The starting design is a 72-residue helical minibinder that lays its second helix across a hydrophobic patch on the target, with its first and third helices on either side. The target is a Deinococcus hopiensis KR-140 response regulator containing a CheY-like receiver domain and an HTH DNA-binding domain, of which the sequence here may be only part. Every structure and outcome below is computed, and none is measured.

Target sequence: MHSSTLVQSFLLVEDNAADFLLIKEVLEDIDLDLQLDVLSDGRKVLPYLGTHACPDLMLLDMNMPGMTGLEVLQALDGRHKGRIVMWSTGCSAAEVQRVLDVGADGFVQKPDT

Starting binder: DERRRRRAERWLEAAQDAGITDPRDRHYFSLALMLMDVFLDRPGVEARIRAIARRFKGEEAERVLRVFRAHV

Folding the sequences together gives this model.
Amino acid sequence: MHSSTLVQSFLLVEDNAADFLLIKEVLEDIDLDLQLDVLSDGRKVLPYLGTHACPDLMLLDMNMPGMTGLEVLQALDGRHKGRIVMWSTGCSAAEVQRVLDVGADGFVQKPDT
Amino acid sequence: DERRRRRAERWLEAAQDAGITDPRDRHYFSLALMLMDVFLDRPGVEARIRAIARRFKGEEAERVLRVFRAHV
């Protein structure tokens, strides 16, 4: 029963269809009531934030054409109120530390080789 | 700021501690853990943890359950 709406917002910034489908699979299994928006271009993130409430979670792909996830994170300059989680094939200790230093709240590794 | 840092480190440790061998299952687990941690709803957590664990078998499922419960 959906008598009391706790609408939490999730912004996915990713241009890979397989990654998108995996997110949908997880969301279906955990059955959370979320408002999901998707942007396929990092350049759209700051305009999005200018016209929408800050999402509770942004899952931000590191590797996108145009503006990379790290560049988006840097442009936010710590002014976000929700959580930002980076999504990347790389997971060296130095890379993780760098994104956390810039303001990310966490890191999820994509499968690579 | 320091609390944010420690939470992020816990996510990385939990994904490693689960010991999941299939890379796709490991990726699924990492995403599920992150989404649950961000959007946690205490009354429904156990049911959702069990739903996630159904993807895994035997000892893997037991590890997944233990790691999830430790983080919520």

The binder's Leu31, Met34, Leu35 and Phe39 cover nonpolar residues of the target's sheet and of the helix bearing Leu22, Val26 and Ile30. Binder arginines reach acidic groups around the rim. Each round edits the incumbent, the best design so far.

Round 1 is L35Y/M36L, in the second helix. Leu35 rests on target Phe10, Val26, Leu27 and Ile30, and Met36 on Ile30. The pair is predicted to impair binding. Tyr35 gains target Leu34 but loses Phe10 and Val26, and Leu36 makes no lasting contact. A large ring with a polar tip may fit this nonpolar site poorly.

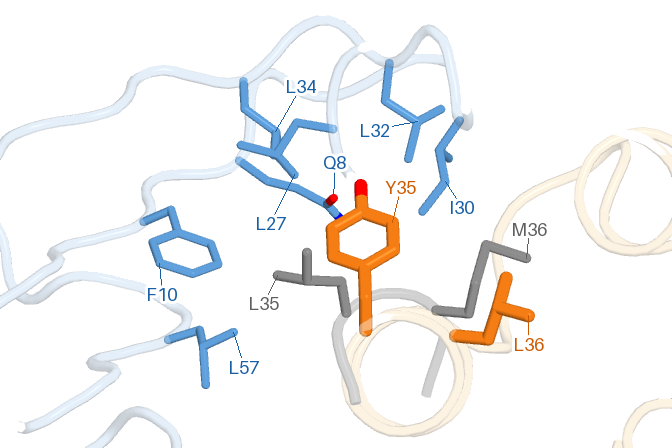
L35Y/M36L near target Phe10, Leu27, Ile30 and Leu34, with old side chains gray, new ones orange and target residues blue. Here and below, any dashes link polar atoms that lie close in one sampled model; the description keeps to bonds found in a majority of the models.

Round 2 tries S30Y/L31I on the same helix. Ser30 only grazes target Val108, while Leu31 contacts target Leu22, Ile23, Val26, Trp87 and Val108. Predicted affinity is about unchanged, and the incumbent stays. Tyr30 settles against target Val108, and Ile31 retains just Ile23 and Val26 as partners, so a gain may offset a loss.

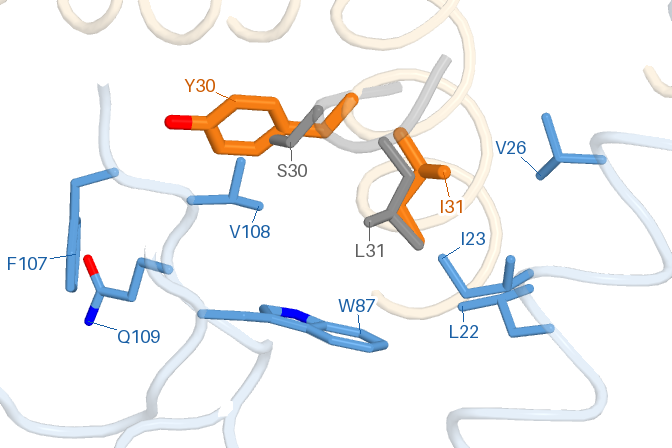
S30Y/L31I beside target Ile23, Val26, Trp87 and Val108.

Round 3, L12A/L35H, changes Leu35 along with first-helix Leu12, which touches target Val96. The calculation disfavors it. Ala12 falls out of contact, and His35 keeps only target Phe10 and Ile30. Histidine is probably too polar here, though the shortened side chain at binder position 12 may contribute.

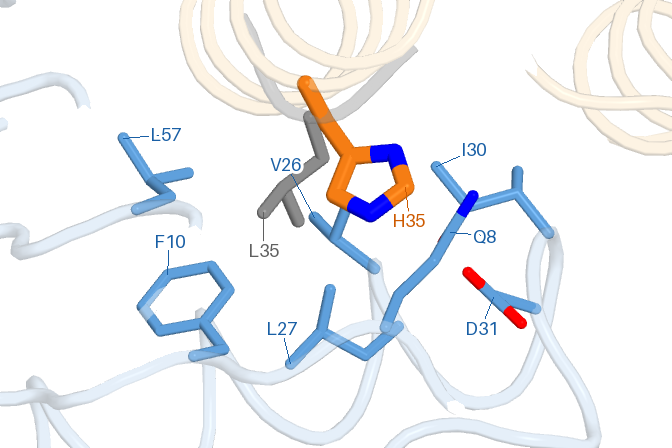
L35H among target Phe10, Val26, Leu27 and Ile30.

Round 4 makes R5Y/W11M in the first helix. Arg5 forms a salt bridge with target Asp101, and Trp11 lies on target Val85 and Gly106. The pair is computed to be roughly neutral and is not kept. Tyr5 merely brushes target Leu100, and Met11 has no stable partner. The contacts do not explain why these losses cost so little.

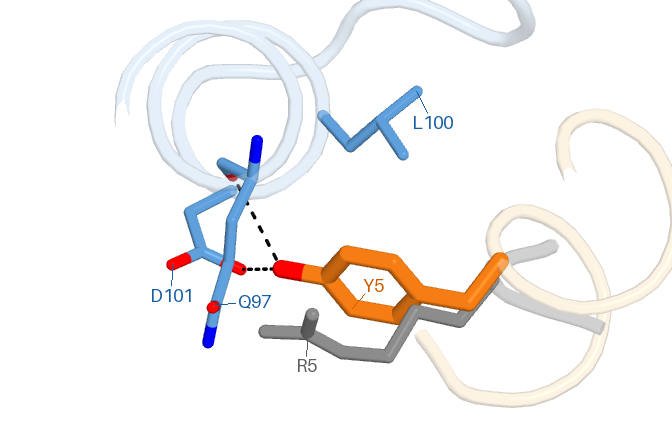
R5Y near target Gln97, Leu100 and Asp101, with the old binder laid onto the new pose.

Round 5 is R4K/V38R. First-helix Arg4 hydrogen-bonds to target His80 and pairs with Asp105, while second-helix Val38 touches target Leu57 and Arg83. Predicted affinity holds about level, leaving the incumbent in place. Lys4 preserves the salt bridge. Arg38 pairs with target Asp56 but sits near Arg83, so attraction and repulsion may cancel.

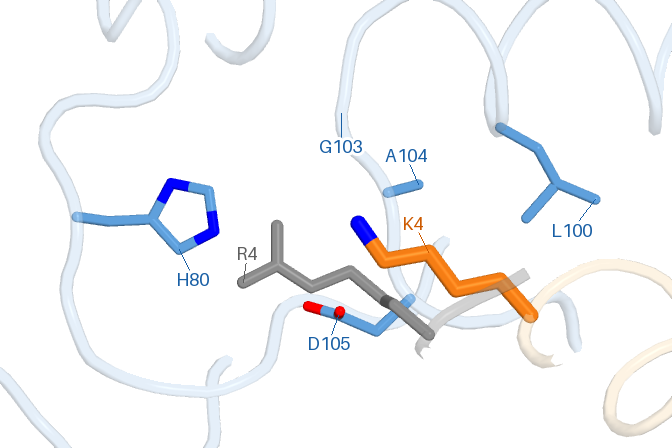
R4K beside target His80, Ala104 and Asp105.

Round 6 tries H27R/L40A. Second-helix His27 contacts target Leu22, Lys110 and Pro111 and hydrogen-bonds to Trp87, while loop residue Leu40 has no persistent contact. Predicted affinity increases, and both edits enter the incumbent. Arg27 keeps these neighbors, trading the hydrogen bond for one to the target's Pro111 backbone and adding a salt bridge to Asp19. Ala40 stays out of contact, so arginine's reach and charge are the likelier cause, despite nearby target Lys110, but neither edit is tested alone.

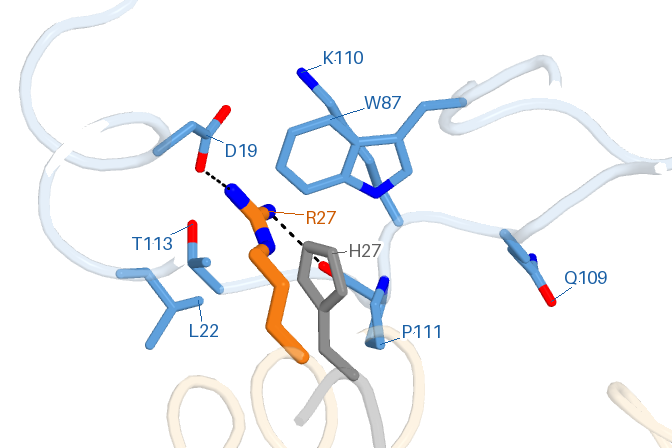
H27R among target Asp19, Leu22, Trp87, Lys110 and Pro111.

Round 7 makes Y28F/R42F. Second-helix Tyr28 lies along target Leu22, Glu25 and Val26 and hydrogen-bonds to Asp29. Loop residue Arg42 now hydrogen-bonds to target Gln8 and touches Leu32. The pair is computed to be strongly unfavorable. Phe28 loses target Leu22, while Phe42 spreads over target Gln8, Leu32, Asp33 and Leu34. Neither ring can make the old hydrogen bond, and the added nonpolar contact apparently cannot compensate.

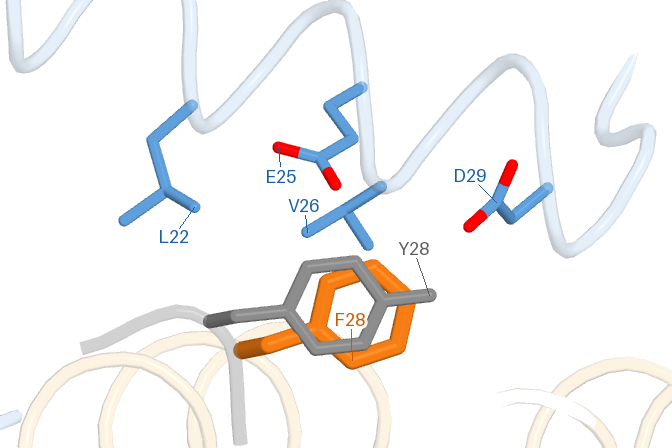
Y28F against target Leu22, Glu25, Val26 and Asp29.

Round 8 is A8V/A47R. First-helix Ala8 scarcely reaches target Val96 and Phe107, and third-helix Ala47 has no regular partner. The edits are predicted to improve binding, and both are carried forward. Val8 nestles among target Val96, Leu100, Gly106 and Phe107, and Arg47 forms a salt bridge with target Asp31. Better filling, the charge pair or both could be responsible.

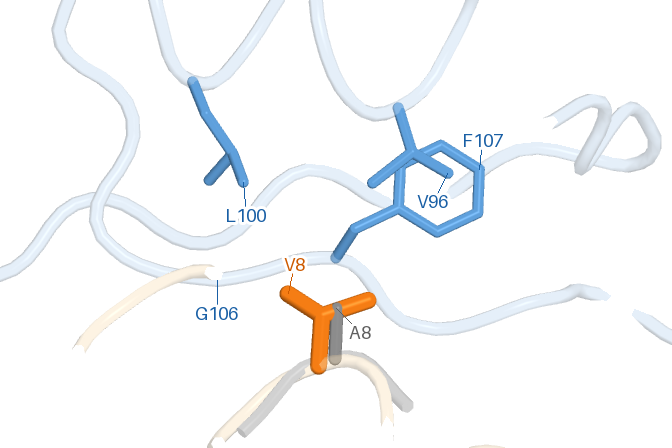
A8V among target Val96, Leu100, Gly106 and Phe107.

Round 9, D25G/A70R, alters second- and fourth-helix residues that make no sustained target contact. The calculation shows no clear preference, so the incumbent stands. Neither new residue engages the target, which probably explains the indifference.

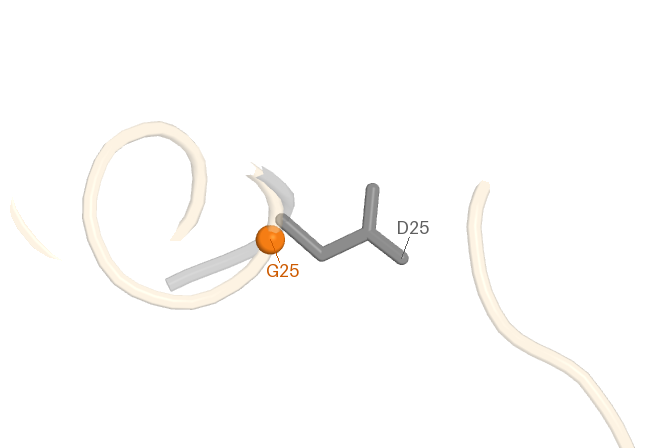
D25G, with no target residue close enough to be drawn.

Round 10 tries L12R/F39L. Leu12 now only skims target Gln109, while loop residue Phe39 covers target Gln8, Leu32, Leu34 and Leu57. Predicted affinity decreases. Arg12 hydrogen-bonds to the target's Cys91 backbone, but Leu39 touches only target Val7 and Leu32. The smaller side chain may leave this end of the patch underfilled.

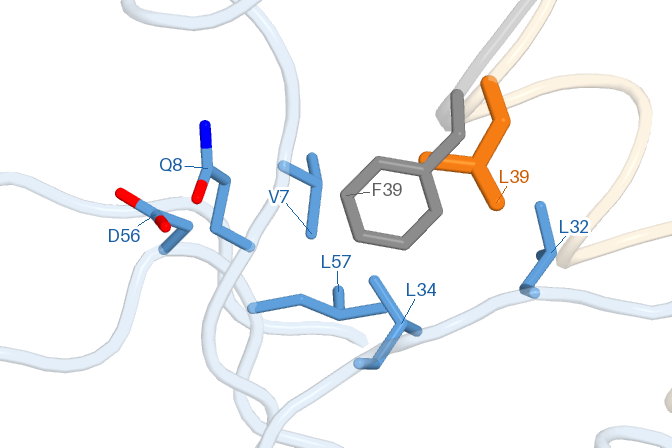
F39L near target Val7, Gln8, Leu32, Leu34 and Leu57.

Round 11 makes V38P/R48L. Val38 rests on target Leu57. Third-helix Arg48 lies against target Ile30 and Leu32 and hydrogen-bonds to the backbone of Ile30 and Asp31. The calculation strongly disfavors the pair. Pro38 makes only glancing contacts, and Leu48 touches just target Ile30. Proline may distort the end of the helix, and leucine's side chain cannot replace the hydrogen bonds.

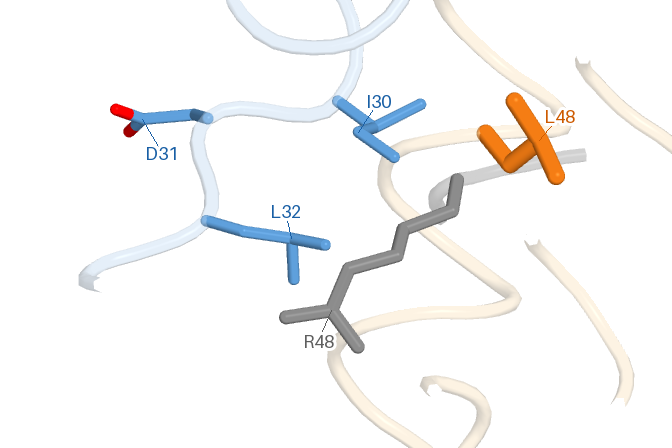
R48L beside target Ile30, Asp31 and Leu32.

Round 12 is L31Y/R42Y. Leu31 sits on target Leu22, Ile23, Val26 and Trp87, and Arg42 engages target Gln8 and Leu32. Predicted affinity decreases sharply. Tyr31 leaves target Val26 and hydrogen-bonds to Asp19, while Tyr42 bonds to the target's Val7 backbone in place of Gln8. Binder Val8 also loses target Val96 and Leu100, suggesting that the bulky rings shift how the binder sits.

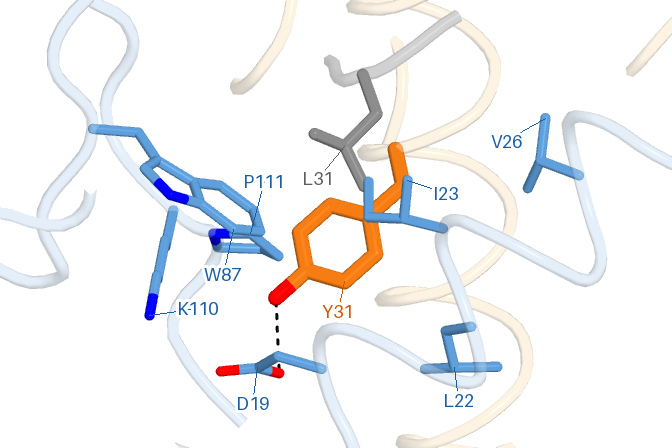
L31Y among target Asp19, Leu22, Ile23, Val26 and Trp87.

Round 13 tries V8L/R24M. Val8 occupies the hollow by target Val96, and second-helix Arg24 touches target Leu22 and pairs with Glu25. The change is computed to be unfavorable. Leu8 loses target Val96, and Met24 keeps target Leu22 without the salt bridge. Poorer shape fit or the missing charge could each account for this.

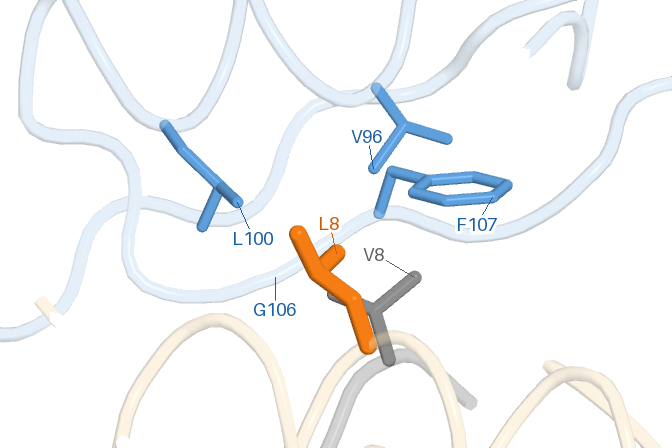
V8L among target Val96, Leu100, Gly106 and Phe107.

Round 14 makes R7A/R27L. First-helix Arg7 hydrogen-bonds to the target's Asp105 backbone, close to Arg83, and Arg27 bonds to target Asp19 and the Pro111 backbone. The pair is predicted to impair binding. Ala7 drops out of contact, and Leu27 simply leans on target Leu22 and Pro111. The lost polar bonds seem to outweigh any relief from like-charge repulsion.

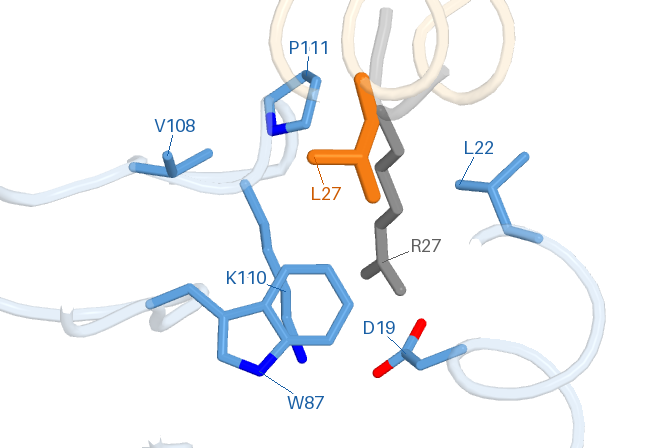
R27L near target Asp19, Leu22, Lys110 and Pro111.

Round 15 is W11Y/R27H. Trp11 spans target Val85, Gly106, Phe107 and Val108, and Arg27 pairs with target Asp19. This variant is disfavored by the calculation. Tyr11 hardly reaches the sheet, and His27 regains its bond to target Trp87 but lacks the salt bridge. Since replacing Trp11 is tolerated in round 4, losing Arg27 is the more plausible cause.

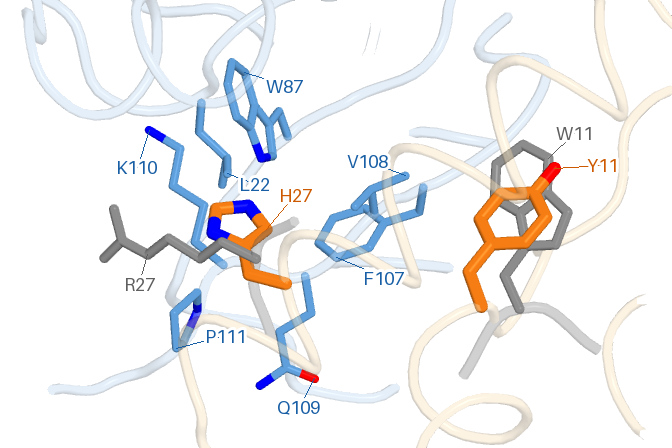
W11Y/R27H with target Leu22, Trp87, Phe107, Val108 and Pro111.

Round 16 tries L31M/R48M. Leu31 sits between the target's Leu22 helix and Trp87, and Arg48 bonds to the target backbone at Ile30 and Asp31. The edits are predicted to impair binding greatly. Met31 exchanges target Leu22 for Leu59. Met48 keeps the nonpolar contacts without the hydrogen bonds, and binder Arg47 loses its salt bridge. Together with round 11, this suggests that Arg48's polar end matters, though neither round isolates it.

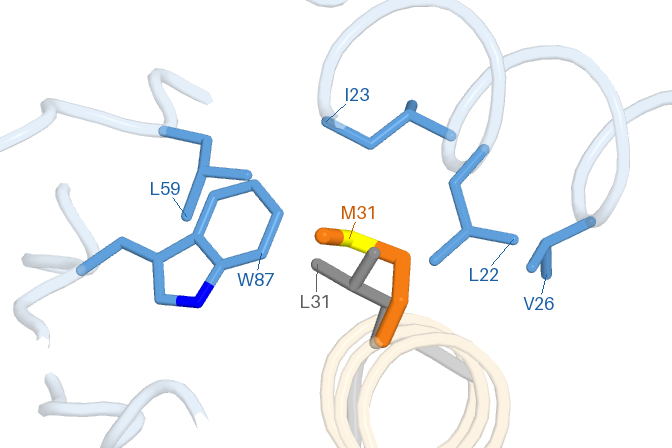
L31M among target Leu22, Ile23, Val26, Leu59 and Trp87.

The best design is the incumbent from round 8, carrying A8V/H27R/L40A/A47R. Its predicted binding is far better than the starting design's, and its interface is modelled with confidence.

Final binder: DERRRRRVERWLEAAQDAGITDPRDRRYFSLALMLMDVFADRPGVERRIRAIARRFKGEEAERVLRVFRAHV

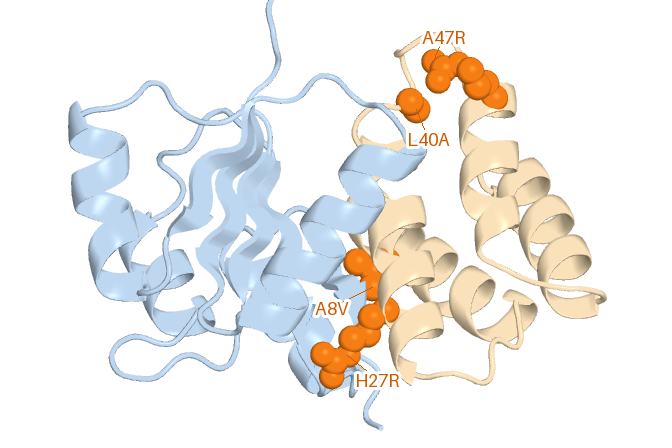
The final complex, with the target pale blue, the binder pale orange and side chains that differ from the start as orange spheres.

Against this target, the predictions favor a closely fitted nonpolar core ringed by polar bonds, although paired edits make each position's role an inference. The binder's core is Leu31, Met34, Leu35 and the aromatic Phe39, with a compact valine at position 8 beside target Val96 and Leu100. At the rim, they favor binder arginines at 27 for target Asp19, at 48 for the target's Ile30 and Asp31 backbone, and at 42 for target Gln8. Arginines at binder positions 24 and 47 suit target Glu25 and Asp31, and a tyrosine at 28 offers its hydroxyl to target Asp29.

The disfavored designs suggest what to avoid in the binder: polar rings at 31 or 35, leucine at 8 or 39, proline at 38, and replacements that strip the rim of its charges and hydrogen bonds, especially at 27, 42 and 48.